Client: What surface does this nanobody cover on its target, a bacterial DUF4387 domain-containing protein?

The target sequence: MATATQPLTAFAKVIRSKNSGPFELTFDVMFDEDAPYLFVKRSGVINVENVAAAYSIMASDVLVCTAFDAARAFKITIKRPVSSGDLMDRDVYGCQQHVPLTRLQIPA

The starting nanobody: QLQLVESGGGLVQAGGSMRLSCAASGTDIVVVMGWHRQAPGKQRELVAKILPRATYYDDSVKGRFTISRDNTKNTVYLQMNSLKVEDTAVYYCAAYGVESPDSWYWGQGTQVTVSS

Computed backbone of the complex, before any changes:
């Protein structure tokens, strides 16, 4: 372990999730200043391969992984795992689905 | 390009206090600033760093050292209180910029000597 890293939350102001369809989750990673946004963007850490690894899915299941400079934000959409049942979905839909993204490590 | 200029080092008695300053200038935009130190015969180690939404301190200085940053002057400070002889080292200012997110820019270093 040579290089120090910091979690994405050390740079991003807001990381949130929402269901964007029956089998899709969409995440927004938002920054309130240009400098931390451009730093994270140029680090290349937010990419299809890293998102797929963080969620234990195939790269083909990452449907969108795009930066929007005007909004200082990344939008990420993934196919979610097969929905198991209505009884367990309340906690999953509540706000915890973005947690793997918060743990992405930015060299710093 | 980014240049880092440290100031504030010197000799101090154990139990005393010292404040280091580092000003950054150049074309790159500073995102992370911090301090490393290198004691004789040892490898350079991270002391503290300040990120847009977090700070980090090495356990050996936590509670005694405080890092802060004045973004209007692009300057980072290290307030060192309750200094110990083992804090003796060359202290280096370091920064990450937007143009070079994979490596630190480094200052020239400033000697801090704590006498008993």
């Amino acid at each position: 372990m040579a290089t120090a890293t910091q979690p994405l939350t050390a740079f991003a102001k807001v990381i949130r999730s929402k269901n964007s369809g029956p089998f899709e989750l969409t995440f927004d990673v938002m920054f309130d200043e240009d400098a931390p946004y451009l730093f994270v963007k140029r680090s290349g850490v937010i990419n299809v391969e890293n998102v797929a690894a963080a969620y234990s899915i195939m790269a083909s299941d990452v449907l969108v992984c795009t930066a929007f400079d005007a909004a200082r934000a990344f939008k990420i959409t993934i196919k979610r795992p097969v929905s198991s049942g209505d009884l367990m979905d309340r906690d999953v839909y509540g706000c915890q689905q973005h947690v793997p993204l918060t743990r992405l490590q930015i060299p710093a | 390009q980014l240049q880092l200029v440290e100031s504030g080092g010197g000799l101090v008695q154990a139990g005393g206090s010292m404040r280091l300053s580092c000003a950054a200038s150049g074309t790159d935009i500073v995102v992370v600033m911090g301090w490393h130190r290198q004691a004789p015969g040892k490898q350079r180690e991270l002391v503290a760093k300040i990120l847009p939404r977090a700070t980090y301190y090495d356990d050996s200085v936590k509670g005694r050292f405080t890092i802060s940053r004045d973004n209007t002057k692009n300057t980072v400070y290290l307030q060192m209180n309750s200094l110990k002889v083992e804090d003796t080292a060359v202290y280096y200012c370091a920064a990450y910029g937007v143009e070079s997110p994979d490596s630190w820019y480094w200052g020239q270093g400033t000697q801090v000597t704590v006498s008993s």

Consultant: It covers a largely helical, hydrophobic patch around target Ala10, Phe11, Ala35, Pro36, Leu38 and Phe39, along with Gln6, Lys13, Asp32, Arg42 and Ala108. Numbering runs sequentially along each chain, without an antibody scheme. Both the structures and the binding changes are computed, not measured.

Client: Does changing binder arginine 53 to glycine leave binding intact?

Consultant: No, it is predicted to impair binding severely. In CDR2, Arg53 lies against target Ala10 through Lys13, hydrogen-bonds to the backbone of Ala10 and Ala12, and forms a salt bridge with Asp32. The glycine candidate cannot be placed reliably, so I can only infer that losing the long, charged side chain is to blame. The start remains the working design.

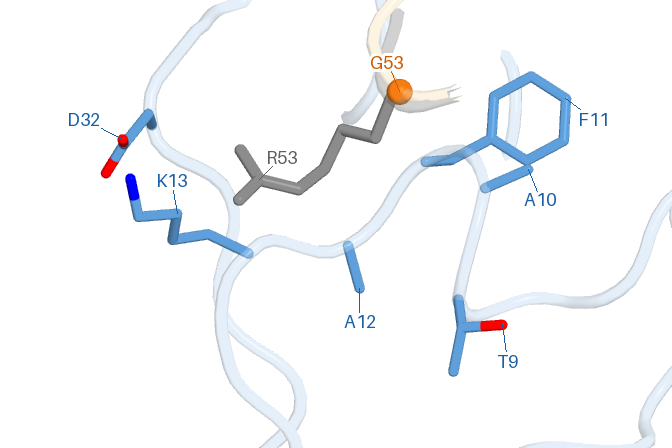
Arginine 53 (gray) to glycine (orange), with target Thr9 through Lys13 and Asp32 in blue. Here and below, any dashes link polar atoms that lie close in one sampled model; the discussion ignores those that don't recur across predictions.

Client: Aspartate 102 to arginine: keep or toss?

Consultant: Keep; predicted binding improves. Asp102, in CDR3, has no consistent partner, whereas arginine hydrogen-bonds to the backbone of target Ser43. That bond may help, as may removing the negative charge. Arg102 joins the working design.

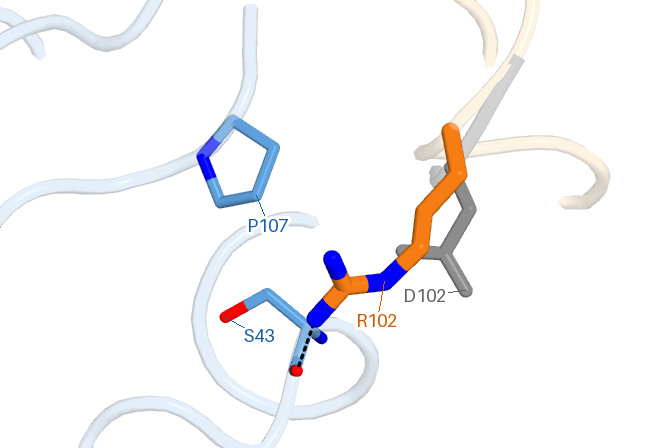
Aspartate 102 to arginine, with target Ser43 and Pro107.

Client: Does the valine 98 to tyrosine candidate lose affinity?

Consultant: Yes, a large loss is predicted. Val98, in CDR3, nestles against target Ala35, Leu38 and Arg42. Tyrosine trades Ala35 for Phe39 and adds a hydrogen bond from its backbone to Arg42. The ring probably fits this helix less well than compact valine, which stays.

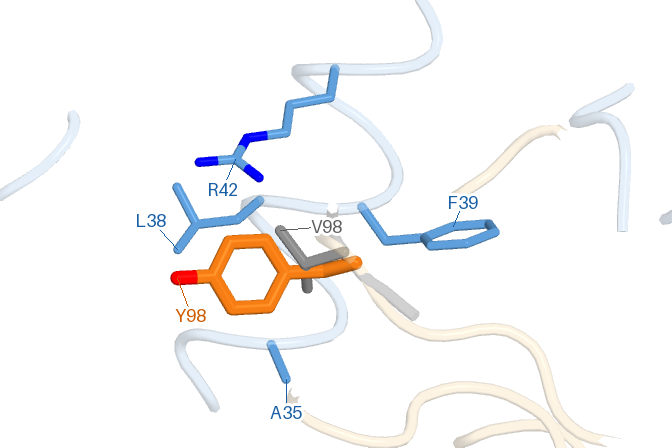
Valine 98 to tyrosine, with target Ala35, Leu38, Phe39 and Arg42.

Client: True or false: with tyrosine 56 to valine and proline 101 to isoleucine, the candidate binds less tightly than the working design.

Consultant: False; it is predicted to bind more tightly. In CDR2, Tyr56 has no lasting contact, and valine just grazes target Gln6. In CDR3, Pro101 rests on target Phe39, while isoleucine brushes Arg42. These faint contacts don't explain the gain, and neither substitution can be credited alone. Both carry forward.

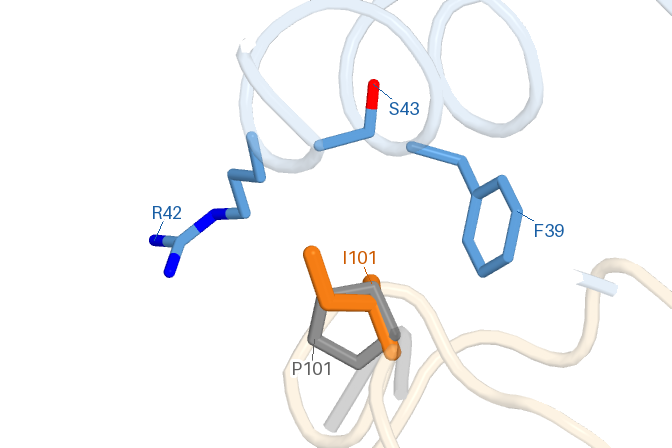
Proline 101 to isoleucine, with target Phe39, Arg42 and Ser43.

Client: Does the lysine 49 to threonine candidate hold the target more tightly?

Consultant: Seemingly not; its modelled grip loosens. Lys49, in CDR2, leans on target Gln6 and hydrogen-bonds to the backbone of Ala108. Threonine loses both, presumably because it is too short. Binder Val32 gains contact with target Phe11 without making up the loss, so Lys49 stays.

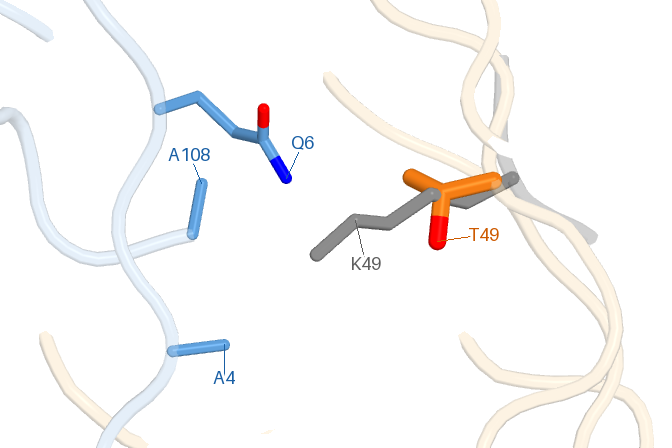
Lysine 49 to threonine, with target Ala4, Gln6 and Ala108.

Client: Does alanine 54 to serine leave binding intact?

Consultant: Yes, predicted binding is essentially untouched. Either small side chain at this CDR2 position sits against target Ala10, and the added hydroxyl appears to bring nothing extra. The working design keeps alanine.

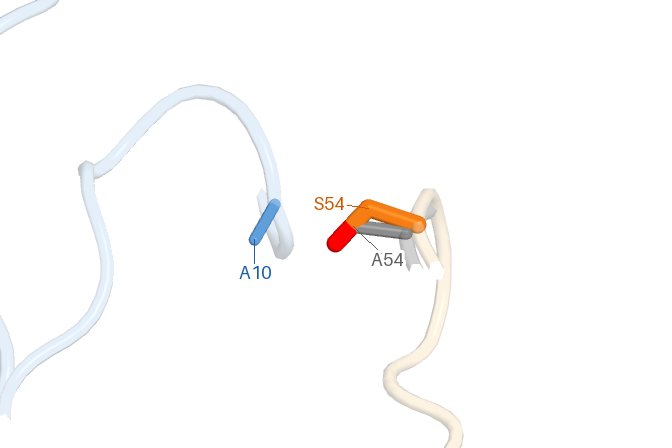
Alanine 54 to serine, with target Ala10.

Client: Lysine 49 to asparagine plus tyrosine 96 to tryptophan: keep or toss?

Consultant: Toss; computed binding worsens sharply. Asparagine gives up lysine's contacts with target Gln6 and Ala108. In CDR3, tryptophan retains tyrosine's contacts with target Phe39 and Ala108 and adds Pro107. Losing lysine probably hurts, as with threonine, and the bigger ring may too, but their shares can't be separated.

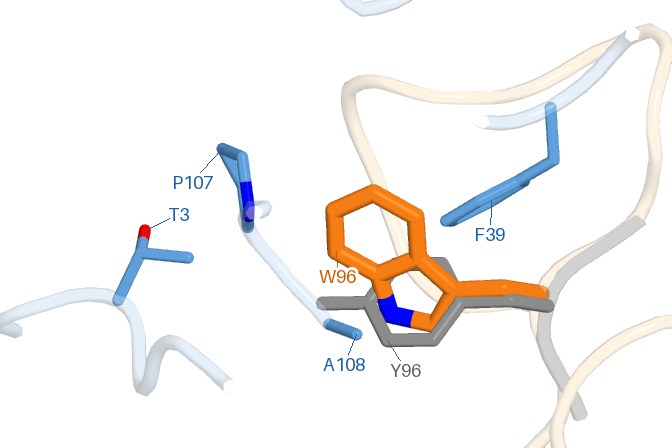
Tyrosine 96 to tryptophan, with target Phe39, Pro107 and Ala108.

Client: Does the proline 52 to valine candidate lose affinity?

Consultant: Yes, predicted affinity falls steeply. Both residues meet target Phe11 and Pro36, and binder Val32 picks up Phe11, but binder Arg53 no longer rests against target Ala12. Proline's rigid ring may hold CDR2 in a shape that seats its neighbor properly. Pro52 stays.

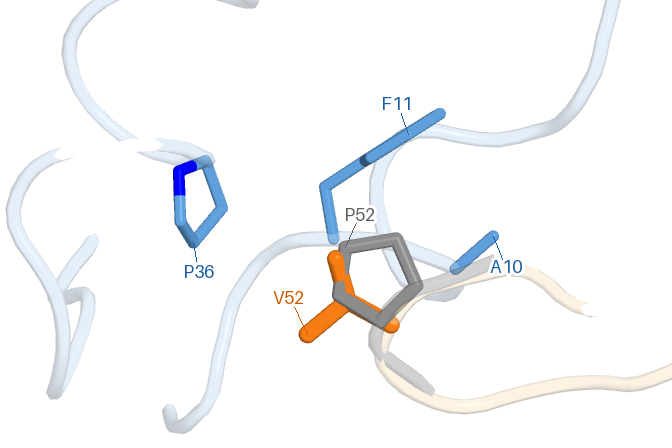
Proline 52 to valine, with target Ala10, Phe11 and Pro36.

Client: True or false: the glycine 97 to tryptophan candidate binds less tightly than the working design.

Consultant: True, far less tightly in the prediction. Either residue only skims target Phe39, and binder Ile29 gains contact with target Ala35, so the contacts don't account for it. Perhaps CDR3 needs the small size or backbone freedom of glycine, which is retained.

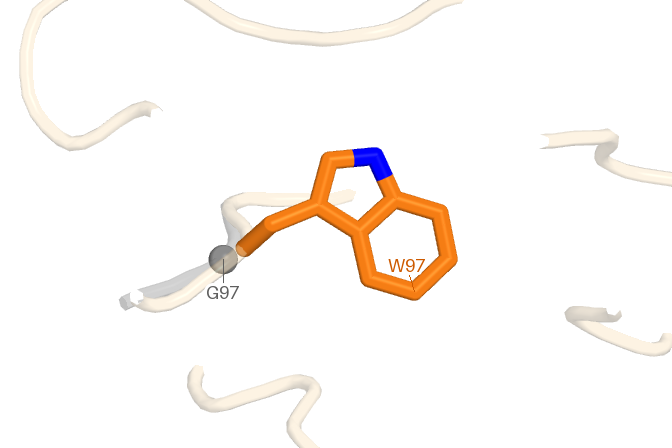
Glycine 97 to tryptophan, with no target residue near enough to be drawn.

Client: Does the tyrosine 96 to leucine candidate hold on more tightly?

Consultant: Seemingly yes; its predicted grip tightens. Leucine preserves tyrosine's contacts with target Phe39 and Ala108, and binder Trp104 now settles against Ala108 too. A smaller hydrophobic side chain may suit this nonpolar spot while leaving room for Trp104. Leu96 enters the working design.

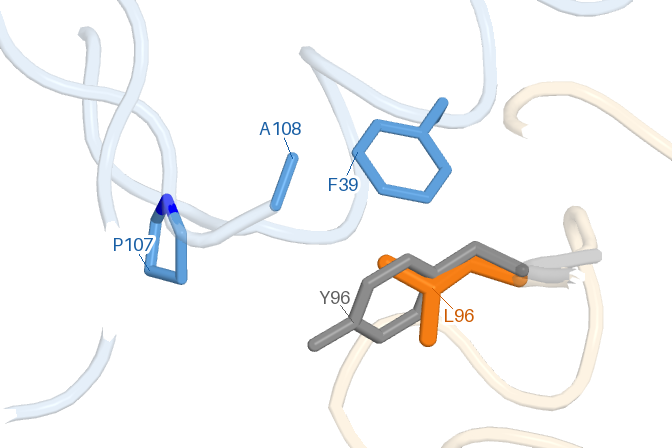
Tyrosine 96 to leucine, with target Phe39, Pro107 and Ala108.

Client: Does valine 98 to phenylalanine leave binding intact?

Consultant: No, modelled binding is badly impaired. Phenylalanine keeps valine's contacts with target Leu38 and Arg42, hydrogen bond included, but loses Ala35, and binder Val31 comes away from target Phe11. Tyrosine also loses Ala35, which suggests that ring bulk is the shared problem. Valine stays.

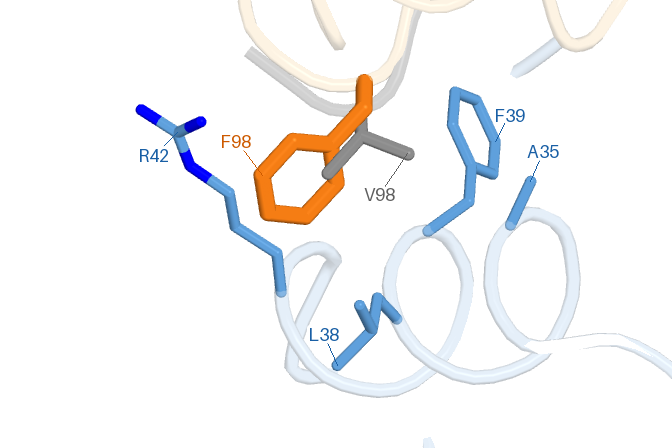
Valine 98 to phenylalanine, with target Ala35, Leu38, Phe39 and Arg42.

Client: Arginine 53 to tryptophan plus leucine 96 to tryptophan: keep or toss?

Consultant: Toss; predicted binding is much worse. Arg53 supplies the salt bridge to target Asp32, and Leu96 fits against target Phe39 and Ala108. Tryptophan cannot form that bridge and might crowd either site. With no trustworthy arrangement for this complex, the new contacts are unknown, and neither substitution can be singled out.

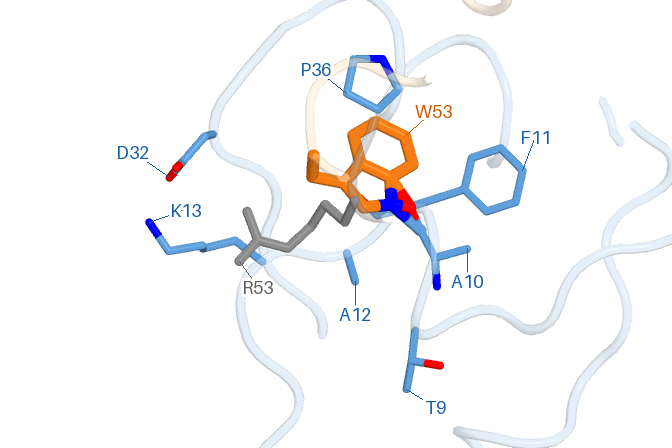
Arginine 53 to tryptophan, with target Thr9 through Lys13, Asp32 and Pro36.

Client: Does the arginine 102 to asparagine candidate lose affinity?

Consultant: No, computed affinity is about preserved. The hydrogen bond to target Ser43 disappears, leaving a glancing touch on Pro107. That bond therefore looks dispensable, and arginine's advantage over aspartate may owe more to removing the acid. The working design keeps Arg102.

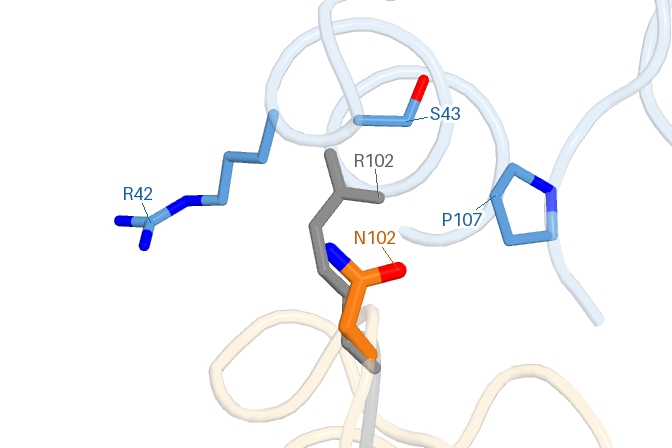
Arginine 102 to asparagine, with target Arg42, Ser43 and Pro107.

Client: True or false: the arginine 53 to lysine candidate binds less tightly than the working design.

Consultant: False; predicted binding is roughly equal. Lysine drops the contacts with target Ala12 but still lies along Ala10, Phe11 and Lys13, keeping the backbone hydrogen bond to Ala10 and the salt bridge with Asp32. Length and positive charge seem to be what count. Arg53 stays.

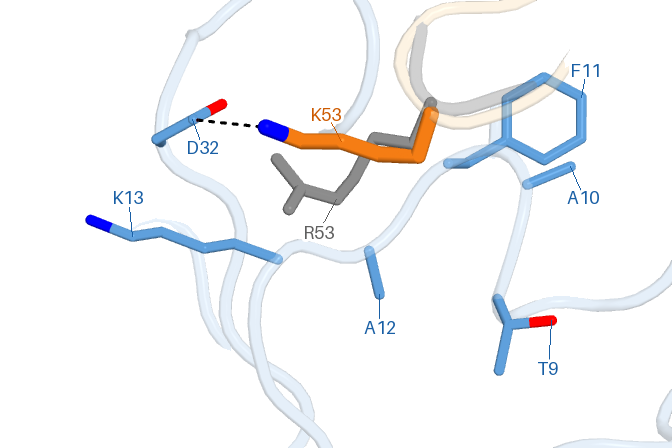
Arginine 53 to lysine, with target Thr9 through Lys13 and Asp32.

Client: With valine 32 to tyrosine and proline 52 to tryptophan, does the candidate hold on more tightly?

Consultant: Seemingly not; its predicted grip loosens drastically. Val32, in CDR1, lightly touches target Phe11 and Ala108, while Pro52 sits against target Phe11 and Pro36. How the substituted binder would sit is uncertain. Large rings could crowd this area, or losing proline could reshape CDR2, but the effects aren't separable. Neither carries forward.

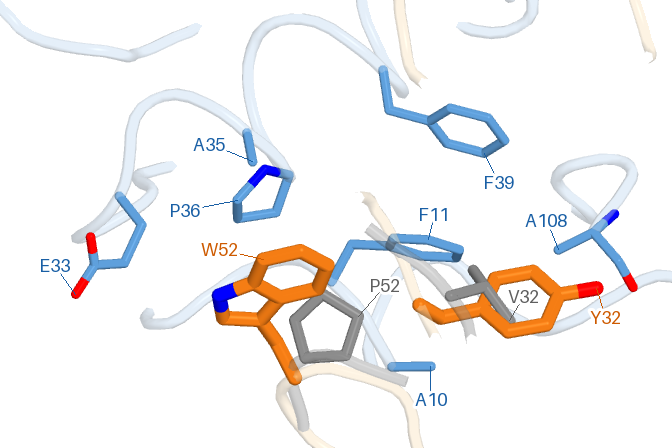
Proline 52 to tryptophan and valine 32 to tyrosine, with target residues including Phe11, Pro36, Phe39 and Ala108.

Client: Does leucine 51 to aspartate leave binding intact?

Consultant: No, it is expected to impair binding. Leu51, in CDR2, spans target Gln6, Ala10 and Phe11, whereas aspartate reaches only Ala10. A short, charged group is probably poor cover for the nonpolar ring of Phe11. Leucine stays.

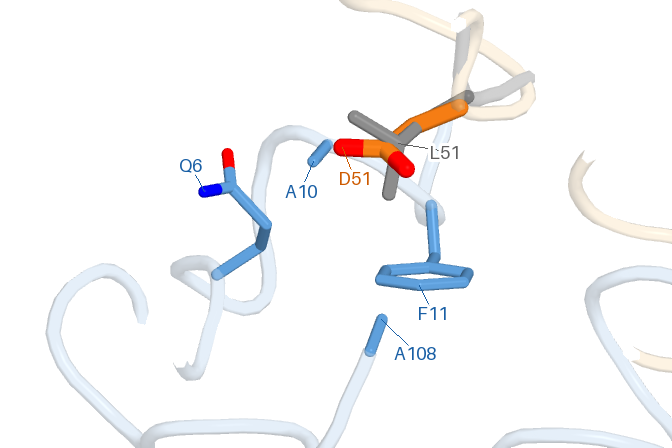
Leucine 51 to aspartate, with target Gln6, Ala10, Phe11 and Ala108.

Client: Which design ranks highest overall?

Consultant: The one combining tyrosine 56 to valine, tyrosine 96 to leucine, proline 101 to isoleucine and aspartate 102 to arginine. It is predicted to bind far better than the start, with a confidently modelled interface in which Ile101 rests against target Phe39, Arg42 and Ser43.

Its sequence: QLQLVESGGGLVQAGGSMRLSCAASGTDIVVVMGWHRQAPGKQRELVAKILPRATVYDDSVKGRFTISRDNTKNTVYLQMNSLKVEDTAVYYCAALGVESIRSWYWGQGTQVTVSS

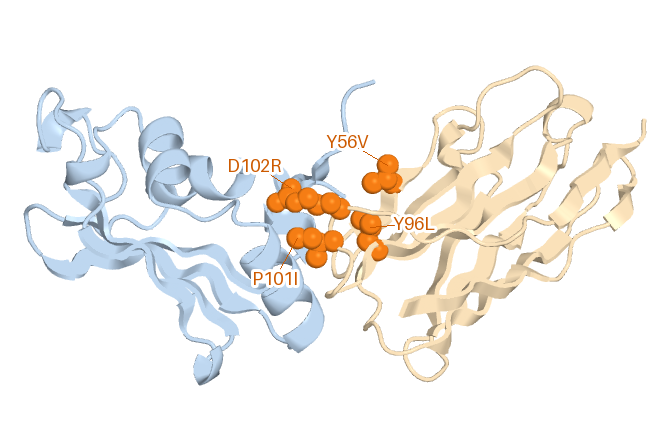
The whole final complex, with the target pale blue, the binder pale orange and side chains that differ from the start as orange spheres.

Client: So what does this target want from a binder?

Consultant: In CDR2, the predictions favor Lys49 reaching the backbone of target Ala108, hydrophobic Leu51 and rigid Pro52 against target Phe11, and arginine or lysine at 53 to pair with target Asp32. Position 54 accepts alanine or serine. In CDR1, Val31 touches target Phe11, Ala35 and Phe39, though no candidate tests it.

In CDR3, they favor modest aliphatic side chains around the helix bearing target Phe39: Leu96 and Val98, with Gly97 between them. Ile101 is supported only together with Val56, and arginine or asparagine looks preferable to aspartate at 102.

They argue against shortening binder Lys49, placing an acid at 51, replacing Pro52, giving up the long positive side chain at 53, or putting aromatic rings at 97 or 98. Tryptophan at 96 and tyrosine at 32 are suspect too, although each appears only alongside another substitution.